# Mutations in a minibinder against a Caenorhabditis elegans glutathione S-transferase

The binder covers three neighboring patches on probable glutathione S-transferase 7 from Caenorhabditis elegans: a helix end with its adjoining loop, a pair of helical alanines, and the last helix with the proline-containing tail that follows it. All structures and binding effects described here are computed, and experiments would be needed to confirm them.

Target sequence: MVHYKVSYFPIRGAGEIARQILAYAGQDFEDNRIPKEEWPAVKPSTPFGQLPLLEVDGKVLAQSHAIARYLARQFGINGKCAWEEAQVNSVADQFKDYLNEVRPYFMVKMGFAEGDLDALAKDVFLPGFKKHYGFFANFLKSAGSGYLVGDSLTFVDLLVAQHTADLLAANAALLDEFPQFKAHQEKVHSNANIKKWLETRPVTPF

Starting binder sequence: SAMQKLANNYSKQERLNVLEEASRKFGLALKAFEKGEPGSEKMFKRATKDLAYAIRIFMAAKDFQQ

In silico complex, binder last:
């Protein structure tokens, strides 16, 4: 039996995708949530001085999207063919670009940086959200399946659906311009294994 | 305080959503613990901690303190 361990901070953030892929697969895993006070002692032993980490029978993999791609391939949600896999990776890379673009807003909101939250919401978050959700909307339309790529769930649906859920919890009106993403989030989170994970995971504000 | 500063970054509705979820999961975990289900003690301890945190962040914001 393979032992999976996900190490991240006690938040969803970049660690959540690994947890959700494992949950989707019905795979038991150790959900290792490292408090910020303990992180300085752990950091020097990590490959890049960062979290998340995935351990597979003690072998360590770093970088959240590398972890996601590895797990998605193991459990068959990385695309049904080479072309779909390429499209899945394209959306995943664009989602990372989106998160990097809006990161200044989220770092202040989560209390990890100082800044003018209202100004960042207006000048950084909202433009980035509208631009990139516009790109993702084209993928939903092209697939015509309720998923971002092809006719079945892939790990980019998990990435986007969790972010959409966080946005809806923060301000439901944000999705008024993108009602298809409210529907997408509902579809993805209705998966039985994902729903079970959402119902049993620790409760955190972010 | 650091807690109040963080809490003020979140609307009353955002903090209520977290509190409601924590309360609901606490109730489920308590029932599982009372039945002695496998793993339920760990789940109950986690749910208790999460509810306590949700209460603290809800109450720490300026809009609750006034």
């Amino acid at each position: 039996m393979v032992h999976y361990k996900v190490s991240y901070f006690p938040i969803r953030g970049a660690g959540e995708i690994a947890r959700q892929i494992l949950a989707y697969a019905g795979q038991d895993f150790e959900d290792n949530r490292i408090p910020k006070e303990e992180w300085p002692a752990v950091k020097p032993s990590t490959p890049f001085g960062q979290l998340p980490l995935l351990e597979v029978d003690g072998k360590v993999l770093a970088q959240s999207h590398a972890i996601a791609r590895y797990l998605a391939r193991q459990f068959g949600i990385n695309g049904k063919c080479a072309w779909e896999e390429a499209q899945v990776n394209s959306v995943a890379d664009q989602f990372k670009d989106y998160l990097n673009e809006v990161r200044p807003y989220f770092m202040v909101k989560m209390g990890f940086a100082e800044g003018d939250l209202d100004a960042l919401a207006k000048d950084v978050f909202l433009p980035g959200f509208k631009k990139h959700y516009g790109f993702f909307a084209n993928f939903l339309k092209s697939a015509g399946s309720g998923y971002l790529v092809g006719d079945s769930l892939t790990f980019v649906d998990l990435l986007v659906a969790q972010h959409t859920a966080d946005l809806l919890a923060a301000n439901a009106a944000l999705l008024d311009e993108f009602p298809q993403f409210k529907a997408h989030q509902e579809k993805v989170h209705s998966n039985a294994n994902i729903k079970k994970w959402l119902e049993t995971r620790p409760v955190t504000p972010f | 305080s650091a807690m109040q500063k963080l809490a003020n970054n979140y609307s009353k509705q955002e903090r209520l959503n977290v509190l409601e979820e924590a309360s609901r999961k606490f109730g489920l975990a308590l029932k599982a613990f009372e039945k002695g289900e496998p793993g339920s003690e760990k789940m109950f301890k986690r749910a208790t901690k999460d509810l306590a945190y949700a209460i603290r962040i809800f109450m720490a914001a300026k809009d609750f303190q006034q």

The binder has 66 residues in three helices. Its first helix and the following loop sit against target Val108 to Met110. Its second helix runs from target Lys109, Ala169 and Ala170 to the stretch from Leu198 to Pro205, and its third lies along the tail. Each variant is made from the best design so far and compared with it, and all mutations are in the binder.

## R46Q and Y53F

The R46Q and Y53F variant is a far poorer predicted binder than the starting design. Originally, binder Arg46 rests on target Pro202, near the like charge of target Arg33, and binder Tyr53 meets target Pro205. The variant cannot be placed reliably on the target, which these modest contacts do not explain. The starting design stays.

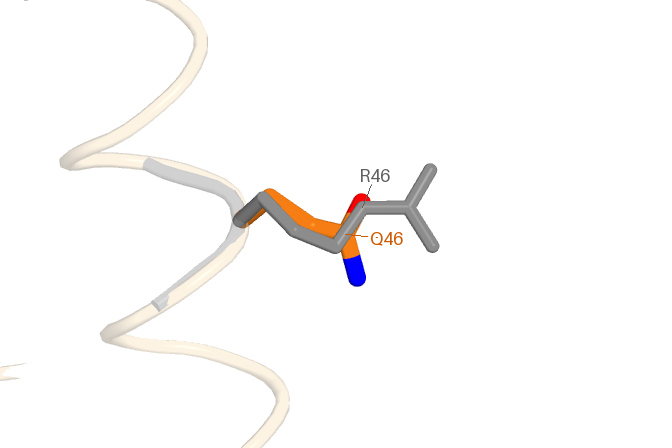
R46Q with the old binder laid onto the new pose, the old side chain gray and the new orange; target residues, blue in other close-ups, are too distant to draw. Throughout, dashed lines are the polar contacts of just the one model drawn; a bond that most other predictions lack is treated as absent in the text.

## S11I, N17F and D50I

Together, S11I, N17F and D50I are expected to reduce affinity greatly and are dropped. Binder Ser11 has no consistent contact, but Asn17 and Asp50 hydrogen-bond to the backbone of target Ala169 and Val203, respectively. Their nonpolar replacements cannot form such bonds, which may be why no dependable binding arrangement emerges.

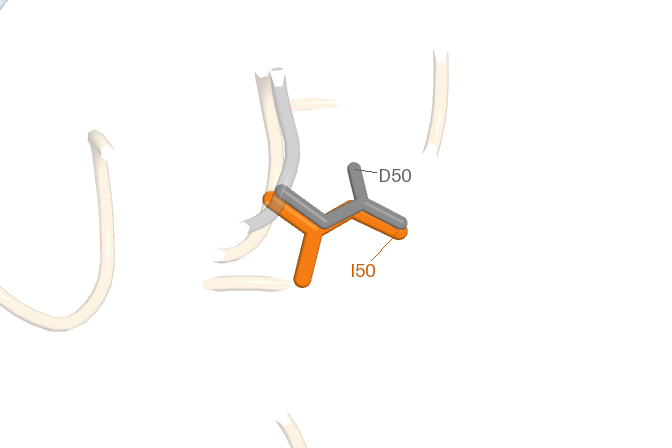
D50I with the old binder laid onto the new pose and no target residue near enough to draw.

## Y10F and K25H

The pair Y10F and K25H is computed to be slightly favorable. Binder Phe10 gives up tyrosine's hydrogen bond to the target Lys109 backbone but still lies against Lys109 and Phe206. Binder His25 keeps lysine's bonds to the backbone of target Leu198 and Arg201, adds one to Glu199 and touches Thr200. Mostly uncharged, histidine may also ease repulsion from target Arg201, although neither mutation is tested alone. Both are carried forward.

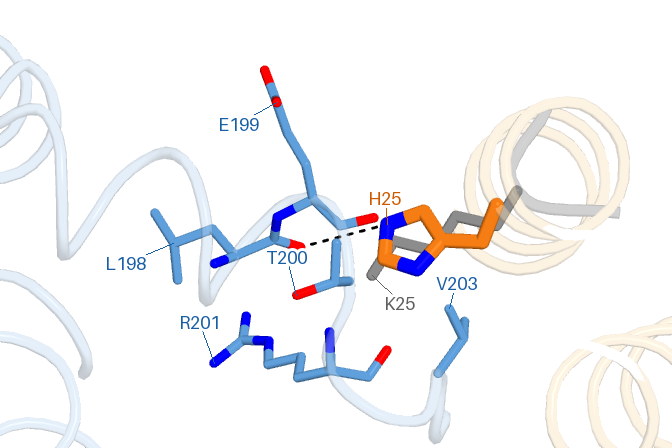
K25H beside target Leu198, Glu199, Thr200, Arg201 and Val203.

## N17I, V18I and H25I

With N17I, V18I and H25I, the design is expected to be a weaker binder and is set aside. Binder Ile18 meets target Pro205 as valine does. Ile17 and Ile25 still touch target Ala169 and Glu199, respectively, but their positions lose all hydrogen bonds to the target backbone. A new bond from binder Gln13 to target Ala169 apparently does not compensate.

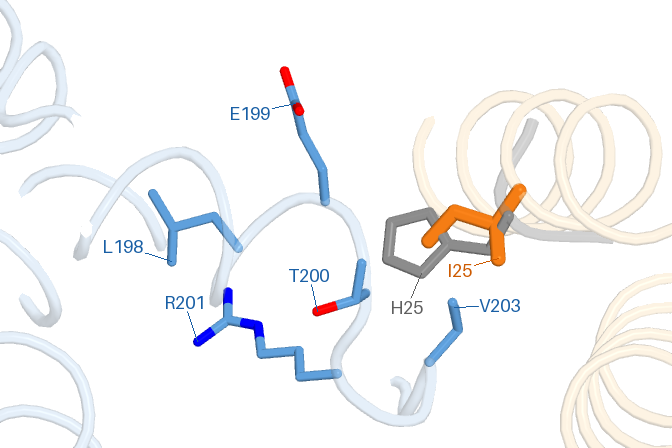
H25I with target Leu198 to Arg201 and Val203.

## K12E, M43R and R46Q

Combining K12E, M43R and R46Q is expected to enhance affinity. Binder Arg43 reaches target Thr200, where methionine has no lasting contact, and Gln46 stays against target Pro202. Binder position 12 remains off the interface. The added contact or the redistributed charge could be responsible, and this variant becomes the best design so far.

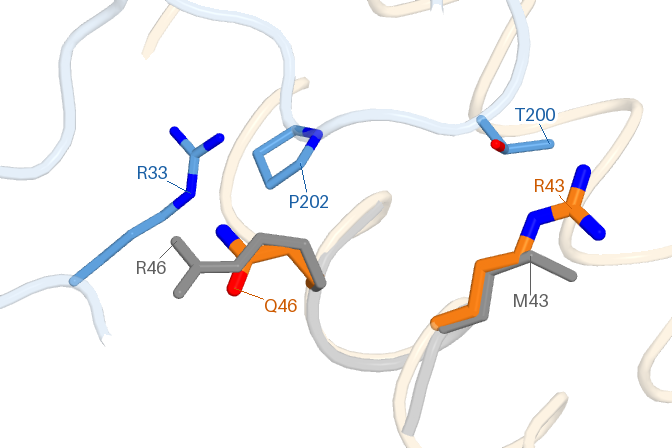
R46Q and M43R with target Arg33, Thr200 and Pro202.

## K5R, N9T and Q46R

The set K5R, N9T and Q46R is computed to be unfavorable and is not kept. Binder Arg5 and Arg46 gain hydrogen bonds to the backbone of target Gly111 and Thr200, respectively. However, Thr9 bonds only to target Lys109, whereas Asn9 bridges Val108 and Lys109, and binder Phe10 shifts from target Phe206 to Pro205. These losses may outweigh the gains.

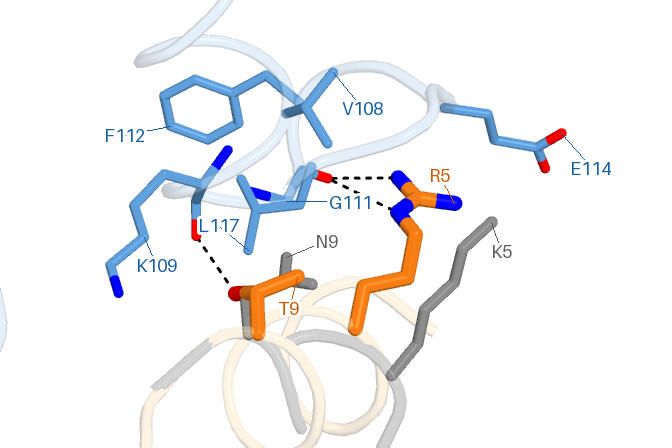
N9T and K5R among target Val108, Lys109, Gly111, Phe112, Glu114 and Leu117.

## F10Y and S23A

F10Y with S23A is predicted to be tolerated, with no real change. Binder Tyr10 touches target Lys109 without regaining its hydrogen bond, and the contact with target Phe206 lapses. Binder position 23 engages the target in neither form. Either aromatic ring seems adequate at position 10, and the best design so far stands.

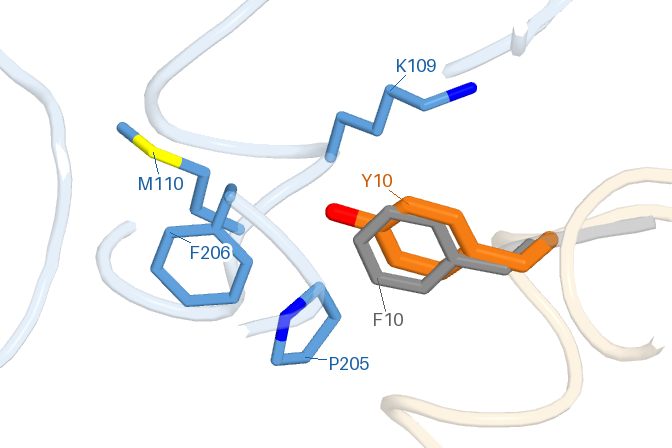
F10Y with target Lys109, Met110, Pro205 and Phe206.

## S23A, H25K and R43W

S23A, H25K and R43W leave predicted affinity about the same and are not adopted. Binder Lys25 loses the bond to target Glu199 and returns a positive charge beside target Arg201. Trp43 takes over arginine's contact with target Thr200, and Ala23 stays off the interface. Histidine's advantage is therefore probably small, or is offset by the other mutations.

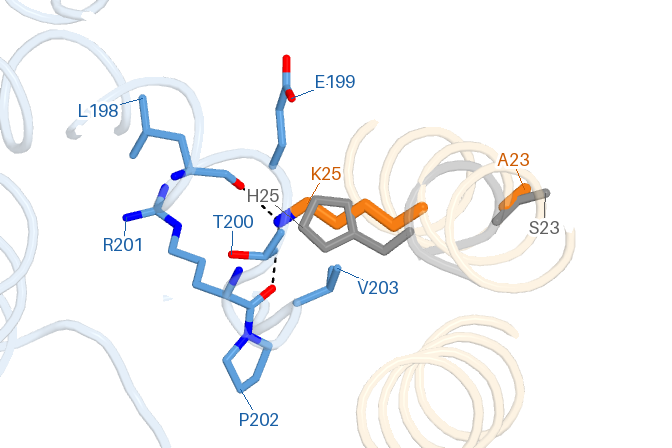
H25K and S23A with target Leu198 to Val203.

## N9V and D50F

N9V with D50F is predicted to be severely damaging. Binder Asn9 and Asp50 hydrogen-bond to separate parts of the target backbone, the first at Val108 and Lys109 and the second at Val203. Removing both polar anchors plausibly explains why the variant finds no well-defined position on the target. Neither mutation is kept.

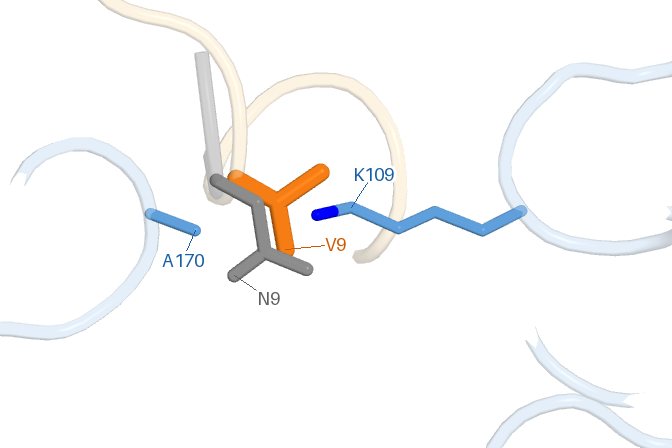
N9V with the old binder laid onto the new pose, showing target Lys109 and Ala170.

## V18W, E21F and R43L

The variant carrying V18W, E21F and R43L is expected to be a much weaker binder and is discarded. Binder Trp18 spreads from target Pro205 onto Thr204, and Leu43 retains target Thr200. However, Phe21 only grazes target Val203, where glutamate packs, and binder Ala22 and Tyr53 lose contact with the tail. The bulky rings may hold the helices away from it.

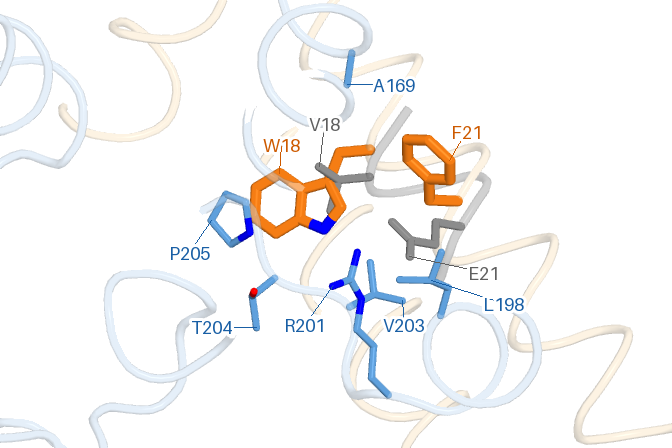
V18W and E21F near target Ala169, Leu198, Arg201 and Val203 to Pro205.

## L6W, F10I and D50V

L6W, F10I and D50V are computed to be strongly unfavorable and go no further. Before mutation, binder Leu6 and Phe10 cover target Met110, Lys109 and Phe206, while Asp50 bonds to target Val203. Afterward, the binder's placement is uncertain. Reshaping the nonpolar cluster and removing the hydrogen bond could both contribute.

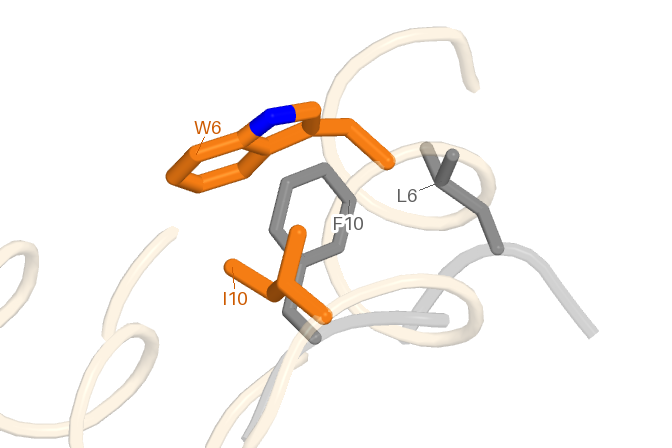
L6W and F10I with the old binder laid onto the new pose and no target residue within drawing range.

## Q4E and Y53F

Q4E with Y53F is computed to be neutral, so the best design so far is unchanged. Binder position 4 makes no regular contact, and Phe53 rests on target Pro205 as tyrosine does, suggesting that the hydroxyl is dispensable. Gln46 and Phe53 coexist here without penalty, so their effect in the first variant seems to depend on the surrounding sequence.

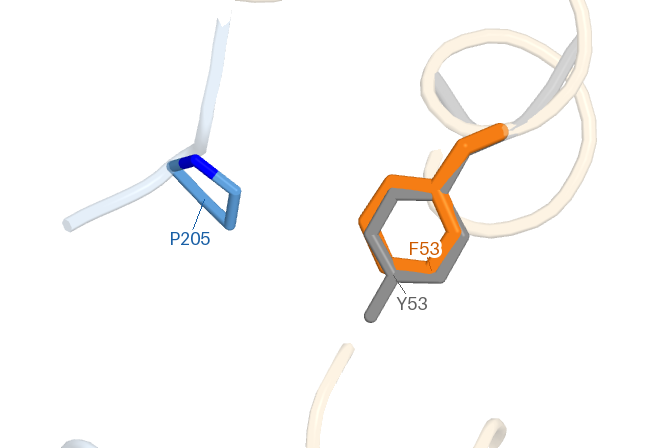
Y53F beside target Pro205.

## Q4E and R24S

Q4E with R24S gives a poorer predicted binder, which is not retained. Neither position consistently touches the target before or after, and binder Phe10 even gains contacts with target Met110 and Pro205. The contacts do not explain this result.

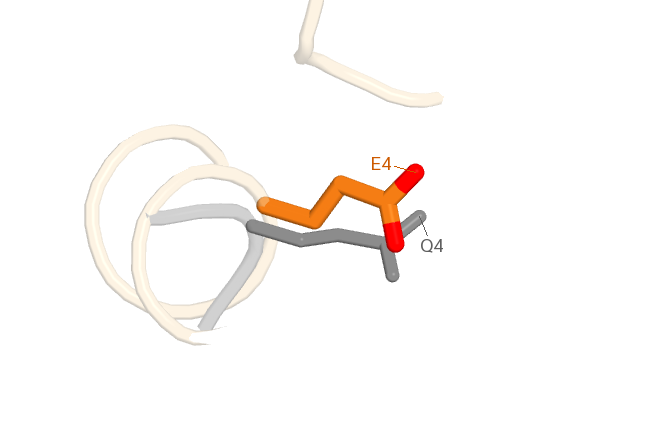
Q4E, with no target residue close enough to show.

## H25K, R43M and D50S

H25K, R43M and D50S are together expected to reduce affinity and are left behind. Binder Ser50 preserves the hydrogen bond to target Val203, and Met43 still meets target Thr200. Yet Lys25 lacks the bond to target Glu199, and binder Asn17 loses its bond to target Ala169. The decline is milder than in variants with a nonpolar residue 50, consistent with a useful hydrogen bond there.

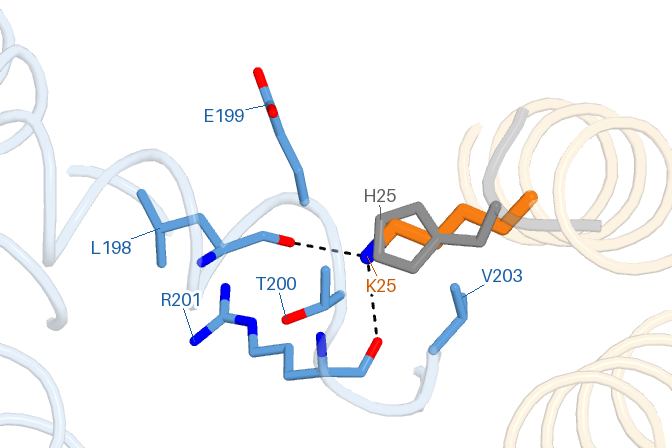
H25K alongside target Leu198 to Arg201 and Val203.

## G27A, I57F and M59L

The combination of G27A, I57F and M59L is predicted to be advantageous. Binder Phe57 reaches target Pro205, which Ile57 does not steadily touch, and aromatic faces generally pack well against proline. Binder Phe10 also gains that proline, Leu28 meets target Glu199, and the Asn9 backbone bonds to target Lys109. Binder Ala27 and Leu59 stay off the interface but may stabilize their helices, so the credit cannot be divided. All three are carried forward.

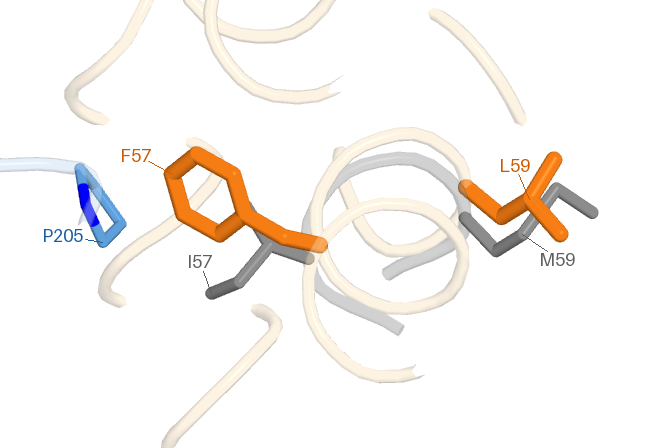
I57F and M59L with target Pro205.

## N17Y and Q46F

Introducing N17Y and Q46F is predicted to be damaging. Binder Tyr17 touches target Ala169 without asparagine's hydrogen bond, and Phe46 loses target Pro202. Other contacts also disappear, including a salt bridge from binder Lys5 to target Glu114, suggesting that the larger side chains disturb the wider fit. The best design so far remains.

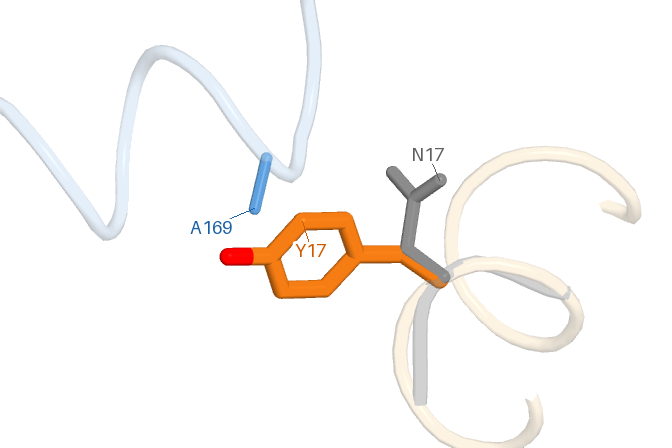
N17Y next to target Ala169.

## F10G, E14Q and L28Y

F10G, E14Q and L28Y yield a far poorer predicted binder, which is rejected. Gly10 removes the ring that covers target Lys109, Pro205 and Phe206, Gln14 cannot form glutamate's salt bridge to target Lys109, and Tyr28 adds bulk at a position that meets target Glu199. Any of these might explain the absence of a convincing modelled complex.

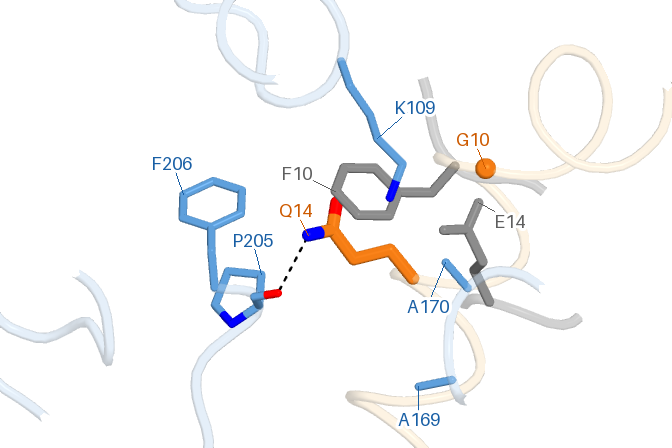
E14Q and F10G with target Lys109, Ala169, Ala170, Pro205 and Phe206.

## The design with Y10F, K12E, K25H, G27A, M43R, R46Q, I57F and M59L

The best design overall is the one reached by adding G27A, I57F and M59L. It is expected to be a much stronger binder than the starting design, and its interface is modelled with confidence.

Final binder sequence: SAMQKLANNFSEQERLNVLEEASRHFALALKAFEKGEPGSEKRFKQATKDLAYAIRFFLAAKDFQQ

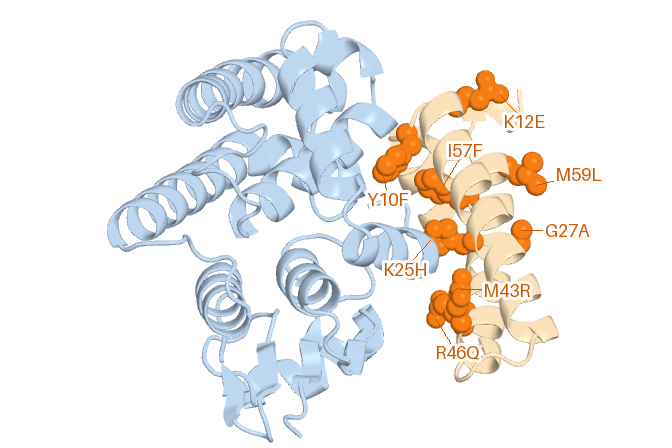
The final complex, with the target pale blue, the binder pale orange and side chains that differ from the start as orange spheres.

## What the target wants from a binder

The predictions favor polar side chains that reach exposed target backbone: binder Asn9 to target Val108 and Lys109, Asn17 to Ala169, His25 to Leu198, Glu199 and Arg201, and Asp50 to Val203. Lysine is also workable at binder position 25. Binder Lys5 and Glu14 supply complementary charges for target Glu114 and Lys109.

Around target Pro205 and Phe206, the predictions favor nonpolar packing, with aromatic rings at binder positions 10, 53 and 57 supported by Leu6 and Val18. Phenylalanine and tyrosine appear interchangeable at 10 and 53 in the later designs. Binder Arg43 and Gln46 cover target Thr200 and Pro202, though several side chains can make the Thr200 contact.

The predictions disfavor replacing the hydrogen-bonding binder residues at 9, 17, 25 and especially 50 with hydrophobic ones, placing large rings at 18 and 21, and removing the ring at 10. Because these mutations come in combinations, the overall pattern is better supported than the role of any single position.